A binder for this site has to cover greasy leucine, valine and phenylalanine side chains while accommodating the charged and polar groups among them, on a surface assembled from helix, strand and loop. The target is immunity protein 42 of a polymorphic toxin system from Enterobacterales, and the binder is a minibinder of 69 residues.

Target sequence: MINNRTFDESLYPMSWRFNSDDCHLSDEDKKHIVFLSEHESERLWDLVLPFNILMRMNKTDVTIIDKMELDFDDVDESKVFFQSRLSGVSNLFFFWGRRAAALVSTSVVIKSWGDFFYPSDESSIIFVPNTKKIIFSYEEMFFYGELTV

Starting binder: SVEELLRRARELAAKVKAKLAEEGGSMSDEERARYERLLANTEDMIDHADDMPPIYLEALAEAMEALYN

Co-folded model of the target and the binder:
Amino acid sequence: MINNRTFDESLYPMSWRFNSDDCHLSDEDKKHIVFLSEHESERLWDLVLPFNILMRMNKTDVTIIDKMELDFDDVDESKVFFQSRLSGVSNLFFFWGRRAAALVSTSVVIKSWGDFFYPSDESSIIFVPNTKKIIFSYEEMFFYGELTV
Amino acid sequence: SVEELLRRARELAAKVKAKLAEEGGSMSDEERARYERLLANTEDMIDHADDMPPIYLEALAEAMEALYN
């Protein structure tokens, strides 16, 4: 058993996105999403990130390696951005904000990155736990970088 | 194993404590706060491990070790 946490919106508010009929993930795929509590999310965010919201990132916080504009209307074509940059990564942390995160199998994020990233989200960030690598988005622009620590 | 992950977490906590004790006075406030947060996260993992799925514990341990180095 990989994940025993439920998609209970009272415990894990962002689970509503995956309970929606608009979500493209199967029930089997959803078993690979481990939501963090608000407390767990805040502690991990504060450990990993030197800013409280993405807009407050300083130029010295992250070394940007590359960037690409992705098409939310063509999720299958754009997933190569994630495939090439997350090679060898089994699981990653996904933040929707400082108080909302999950641990997710990398294959699930690559398969359906459009169910995780929304252009209206203000702090959508991937953190790769065995590295200092992150992927973050602002609207349709996606940035791949490394935390300077 | 969970036992091995917790052993690694305790080792990391000890390393961070030693670094703070030996170098904390010469660190910037920002650097010291970062090591203090790392220690707090490591201790929280140890204290609440029973409530964390093993795959989450593994990912968290990897993250904390990477951030120390």

Every structure and outcome here comes from a computer prediction, and none from a laboratory measurement. Each variant makes one swap in the parent sequence, meaning the best design so far, and is judged against it. Residues belong to the binder unless marked as the target's.

## Variant 1: P53E

Problem: What happens when P53E puts an acid in the loop between binder helices 2 and 3?

Solution: The swap is predicted to be very harmful. P53 rests against target R5, and although glutamate could in principle pair with arginine, the variant cannot be placed reliably on the target. Proline's rigid ring may be needed to shape the loop.

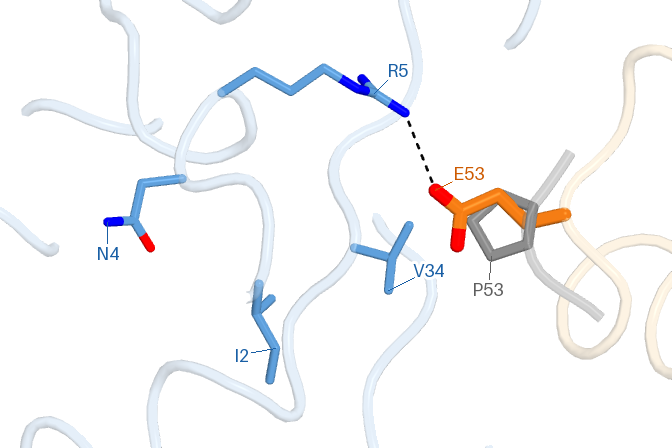
P53E near target I2, R5 and V34, with the old side chain gray, the new one orange and the target's residues blue. Dashes in these pictures mark polar contacts in a single prediction; a bond that most other predictions lack is treated as absent in the text.

## Variant 2: N41W

Problem: How does the binder fare with N41W, which adds a large aromatic group to helix 2?

Solution: The calculation strongly disfavors it. N41 lies against target L47, whereas W41 leaves the binding arrangement uncertain. A neighboring leucine can invite a greasier partner, but tryptophan probably needs more room than is available.

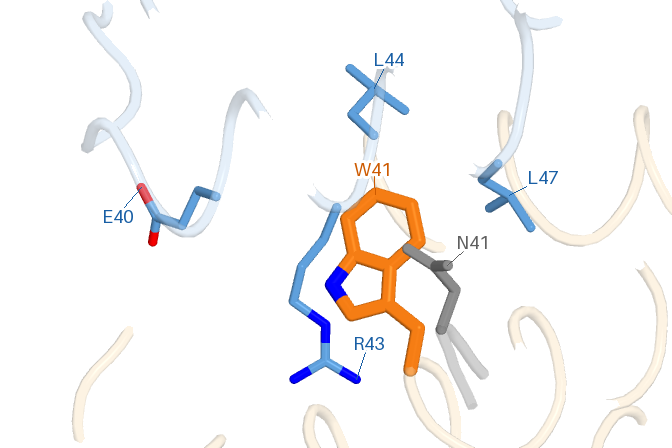
N41W beside target E40, R43, L44 and L47.

## Variant 3: E62H

Problem: What does E62H do by exchanging an acid in helix 3 for a polar ring?

Solution: It is predicted to be harmful. E62 only grazes target P129 and N130, yet with histidine no dependable complex emerges. The shorter, stiffer side chain may fit poorly against this target loop.

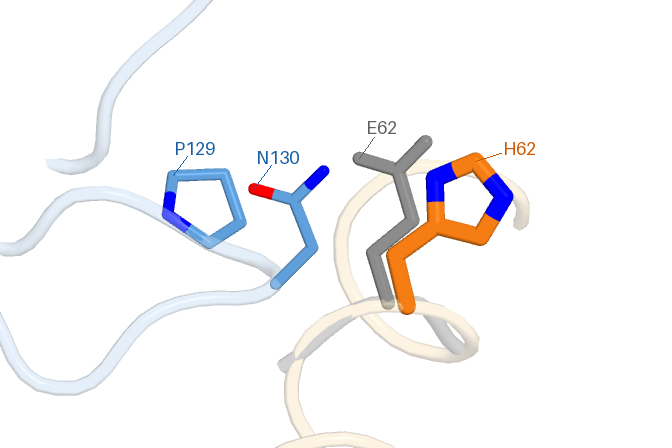
E62H next to target P129 and N130.

## Variant 4: A66Q

Problem: Near the end of helix 3, what follows from lengthening a side chain with A66Q?

Solution: This variant is heavily disfavored. A66 sits against target N130, and although glutamine could offer hydrogen bonds, the binder's placement becomes doubtful. The helix likely passes too close to the target for a long side chain.

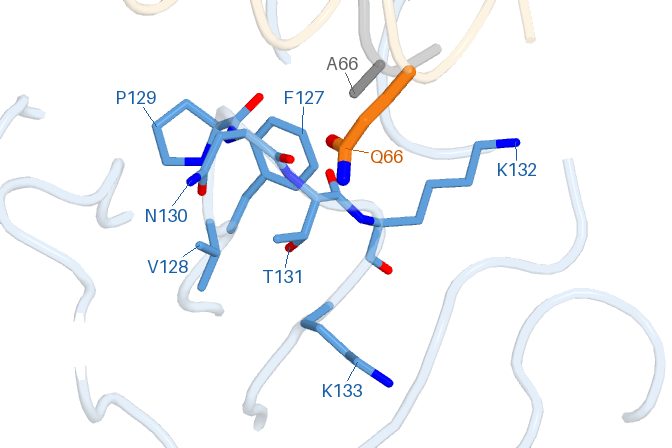
A66Q laid onto the parent's pose, near target P129, N130, T131 and K132.

## Variant 5: E62Q

Problem: What is the effect of E62Q, which turns the helix 3 acid into an amide of similar shape?

Solution: The swap is predicted to be helpful and joins the parent sequence. Q62 skims target P129 and N130 just as glutamate does, while P53 gains contact with target V34 and Y56 with target R5. A neutral amide may be cheaper to shield from water than a charge, though the local contacts do not establish the cause.

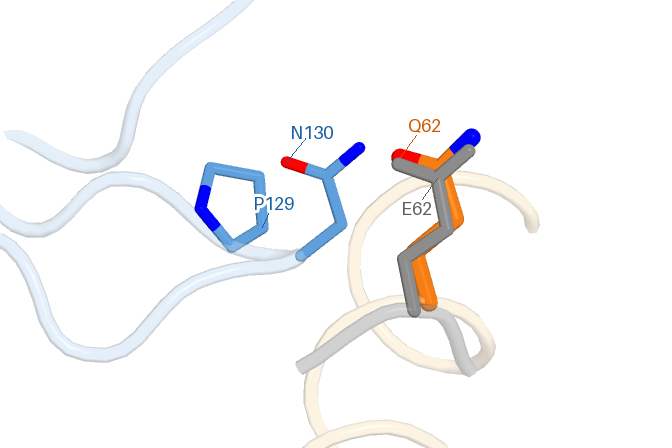
E62Q alongside target P129 and N130.

## Variant 6: M64W

Problem: How does the design respond to M64W, a flexible chain traded for a broad ring in helix 3?

Solution: The predicted effect is very harmful. M64 makes only glancing contact with target L47, and enlarging it gives no trustworthy complex. Tryptophan may crowd either the target helix or the binder's own helices.

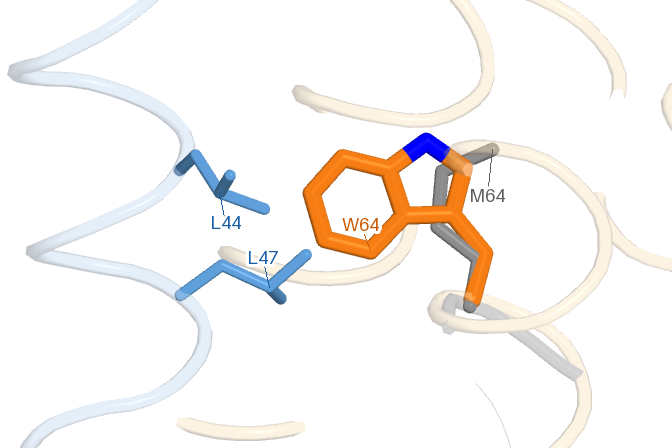
M64W superimposed on the parent's pose, with target L44 and L47.

## Variant 7: D51W

Problem: What comes of D51W, which replaces a small acid at the end of helix 2?

Solution: It is strongly disfavored by the calculation. D51 hydrogen bonds to target R5 through its own backbone, and the variant has no well-defined docking. Tryptophan has the same backbone atoms, so its bulk or the lost negative charge is the likelier cause.

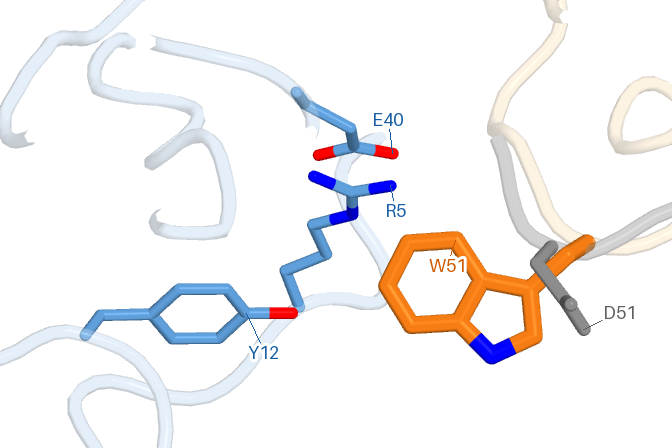
D51W overlaid on the parent's pose, near target R5, Y12 and E40.

## Variant 8: Q62Y

Problem: How does tyrosine compare with the helix 3 glutamine in Q62Y?

Solution: Tyrosine is predicted to be very harmful. The light touch of Q62 on target P129 and N130 gives way to an unresolved binding mode. Together with histidine, this suggests that rings suit the position less well than a slender, neutral chain.

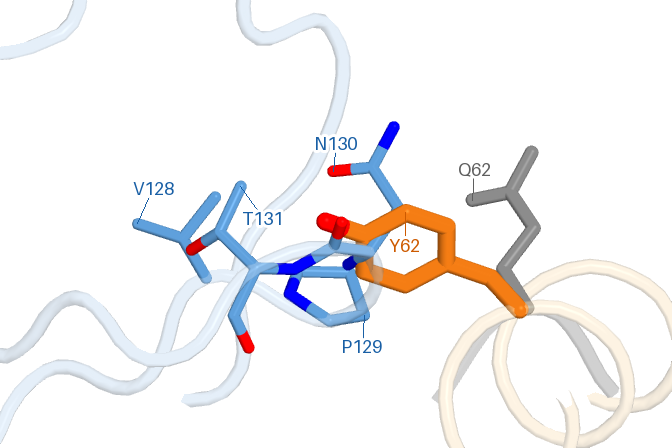
Q62Y laid onto the parent's pose, beside target V128, P129, N130 and T131.

## Variant 9: L67M

Problem: Late in helix 3, what changes when L67M replaces a branched hydrophobic chain with an unbranched one?

Solution: The calculation favors the swap, and the parent sequence now carries it along with E62Q. L67 contacts target L47, while M67 reaches both L47 and V48. Q62 also settles against target P129 and N130. Methionine's reach and flexibility plausibly let it follow the greasy surface more closely.

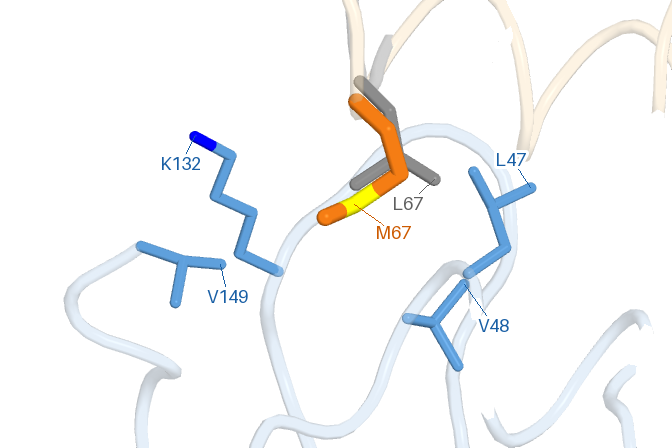
L67M among target L47, V48, K132 and V149.

## Variant 10: M67Y

Problem: What does M67Y do by placing an aromatic ring at that same position?

Solution: It is sharply disfavored. Y67 hydrogen bonds to the backbone of target V48 and lies against target V48, F127 and K132, but gives up methionine's contact with target L47. The new interactions apparently do not make up for leaving the leucine or for fitting in a rigid ring.

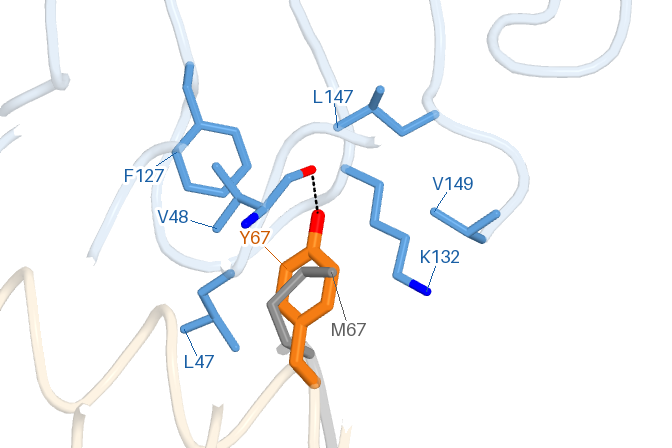
M67Y with target L47, V48, F127 and K132.

## Variant 11: N69Q

Problem: At the binder's C-terminus, what is the result of extending an amide by one carbon with N69Q?

Solution: The swap is predicted to be harmless but brings no clear gain, so it is not kept. Either amide merely brushes target K132, as expected of a peripheral position. A salt bridge appears between D44 and target R43 without shifting the outcome.

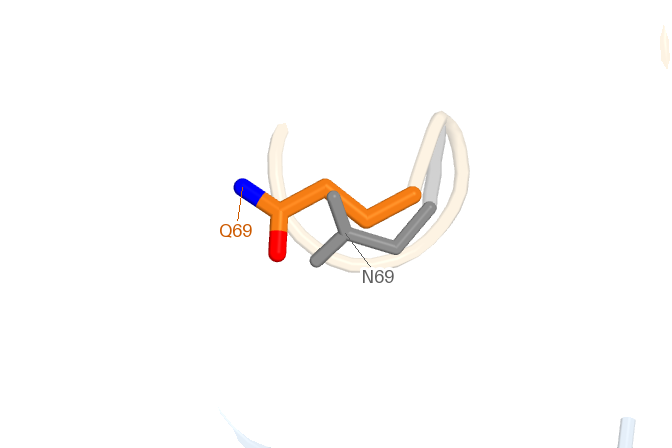
N69Q, with no target residue close enough to be drawn.

## Variant 12: P53W

Problem: How does the loop before helix 3 take the large hydrophobic side chain of P53W?

Solution: The calculation weighs heavily against it. In the parent sequence P53 nestles against target R5 and V34, while W53 yields no credible placement. Since glutamate fares similarly, the shared trouble is probably the loss of proline's compact, constrained shape.

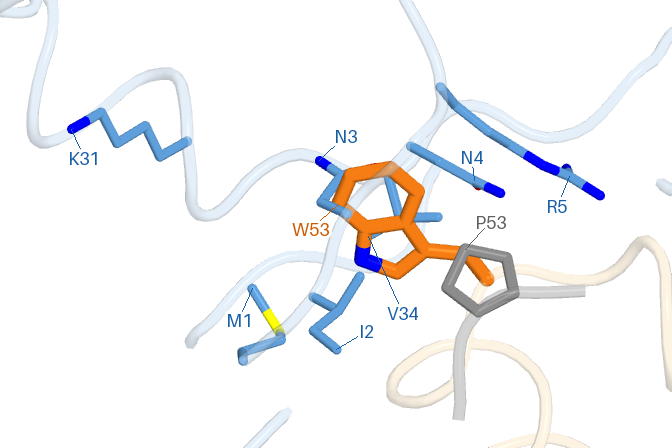
P53W superimposed on the parent's pose, near target I2, N4, R5 and V34.

## Variant 13: L60M

Problem: What does leucine to methionine do in the middle of helix 3, as L60M?

Solution: Here it is predicted to be harmful. L60 scarcely reaches target L44 and F93, whereas M60 presses on both, and D44 forms a salt bridge with target R43. These added contacts do not explain the decline. Leucine may give better support to the binder's own fold.

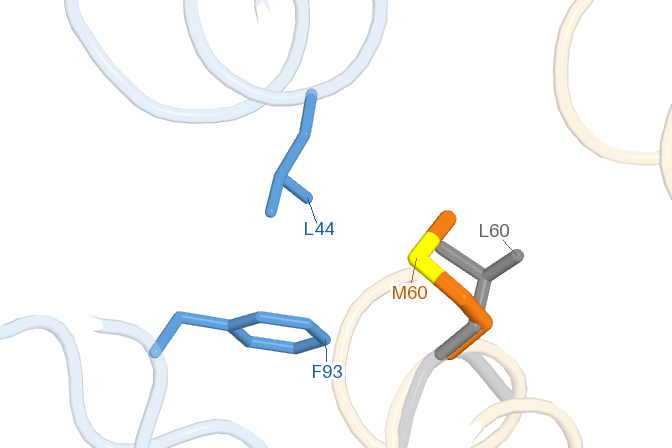
L60M beside target L44 and F93.

## Variant 14: I55V

Problem: What happens when I55V trims one carbon from a side chain early in helix 3?

Solution: The calculation is essentially indifferent, and the parent sequence keeps isoleucine. I55 contacts target N91 and L103, while V55 retains only L103, and D44 again pairs with target R43. The hydrophobic contact with the leucine may be the part that matters.

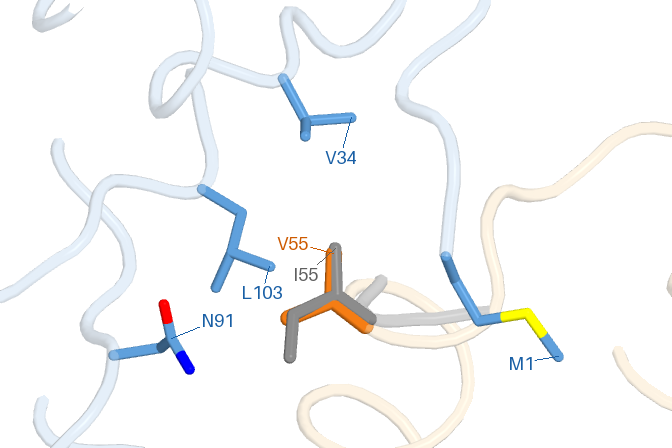
I55V near target V34, N91 and L103.

## Variant 15: A59I

Problem: How does A59I, which adds branched hydrophobic bulk to helix 3, affect the design?

Solution: It is disfavored by the calculation. I59 keeps alanine's contacts with target F93, L103 and P129 and adds target N91. Y56 gains a hydrogen bond to target E40 and contact with target L103, and D44 bridges to target R43. However, D51 loses its backbone hydrogen bond to target R5, and P53 leaves target R5 and V34. The extra bulk seems to shift the binder at the expense of its loop.

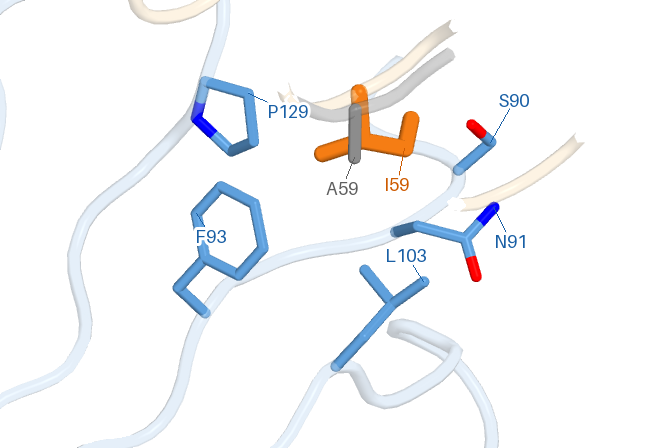
A59I among target N91, F93, L103 and P129.

## Variant 16: L38Q

Problem: What follows when L38Q makes a helix 2 side chain polar?

Solution: The prediction marks it as harmful. L38 leans on target L47, but Q38 finds no lasting partner. N41 also loses target L47, and R37 loses its hydrogen bond to the backbone of target D46. Although M64 and Y68 now meet target L47, leucine appears important for holding helix 2 in place.

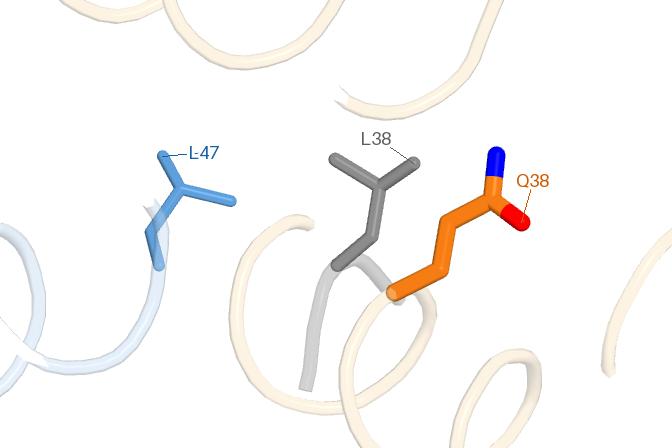
L38Q next to target L47.

## Variant 17: A63Y

Problem: In helix 3, what is the effect of exchanging a methyl group for a phenolic side chain with A63Y?

Solution: This swap is predicted to be very harmful. A63 fits against target F127, and with tyrosine the complex is no longer predicted with assurance. Aromatic rings can stack when there is space, but alanine probably fills this gap already.

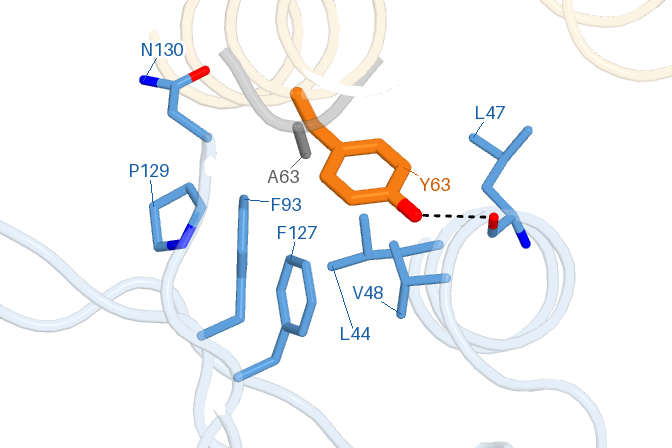
A63Y surrounded by target L44, V48, F93, F127 and P129.

## Variant 18: A59K

Problem: How does the binder fare when A59K brings a long, positively charged chain into helix 3?

Solution: Lysine is strongly disfavored. A59 faces the nonpolar target residues F93, L103 and P129, and K59 leaves the binder without a convincing position. Isoleucine suggests that size alone is costly here, and burying a charge likely adds to the penalty.

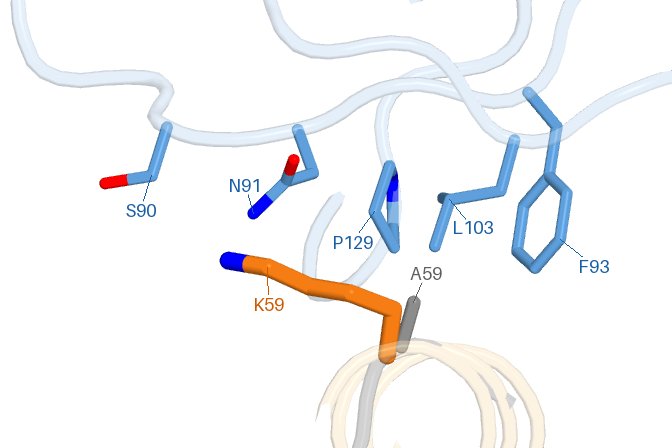
A59K overlaid on the parent's pose, with target N91, F93, L103 and P129.

## Variant 19: M64Q

Problem: What comes of M64Q, which gives helix 3 a polar side chain of about methionine's length?

Solution: It is predicted to be helpful and is carried forward. Q64, like M64, only grazes target L47, while N41 stops packing against target R43 and P53 against target V34. The contacts do not account for the gain. An amide may simply suit a position at the edge of the interface.

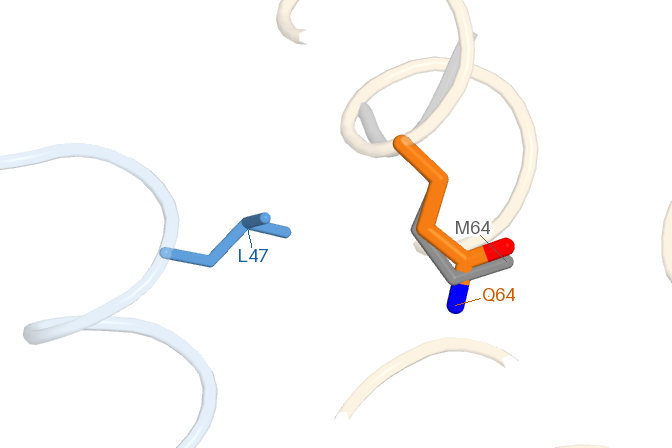
M64Q beside target L47.

## What the target wants from a binder

The best design combines E62Q, L67M and M64Q. The calculation favors it over the start by a wide margin and predicts its interface with confidence.

Final binder: SVEELLRRARELAAKVKAKLAEEGGSMSDEERARYERLLANTEDMIDHADDMPPIYLEALAQAQEAMYN

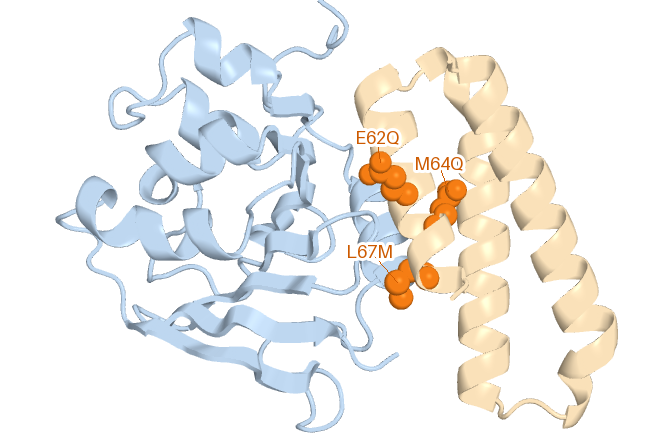
The whole final complex, with the target pale blue, the binder pale orange and the side chains that differ from the start as orange spheres.

The predictions favor a binder that gathers around target L47 from two helices. Helix 2 supplies hydrophobic L38 and compact N41, with hydrogen bonds from R37 and N41 to the backbone of target D46 and R43, respectively. Helix 3 supplies position 67, where flexible methionine spans target L47 and V48 and is preferred to leucine or tyrosine.

Along helix 3, the modelled fit calls for small side chains: A59 against target F93, L103 and P129, A63 against target F127, and A66 against target N130 and T131. Y56 covers target L36, E40 and F93, though no swap tests it, and either isoleucine or valine serves at 55 beside target L103. Near target R5, the calculation prefers to keep D51 and the loop's P53. It favors neutral glutamine at 62 and 64, and leucine over methionine at 60.

The changes to avoid, according to these predictions, are enlarging the interface alanines, replacing P53, making position 38 polar, and introducing aromatic rings at 41, 51, 62, 64 or 67. They favor side chains that fit the available space, even over alternatives that touch more of the target.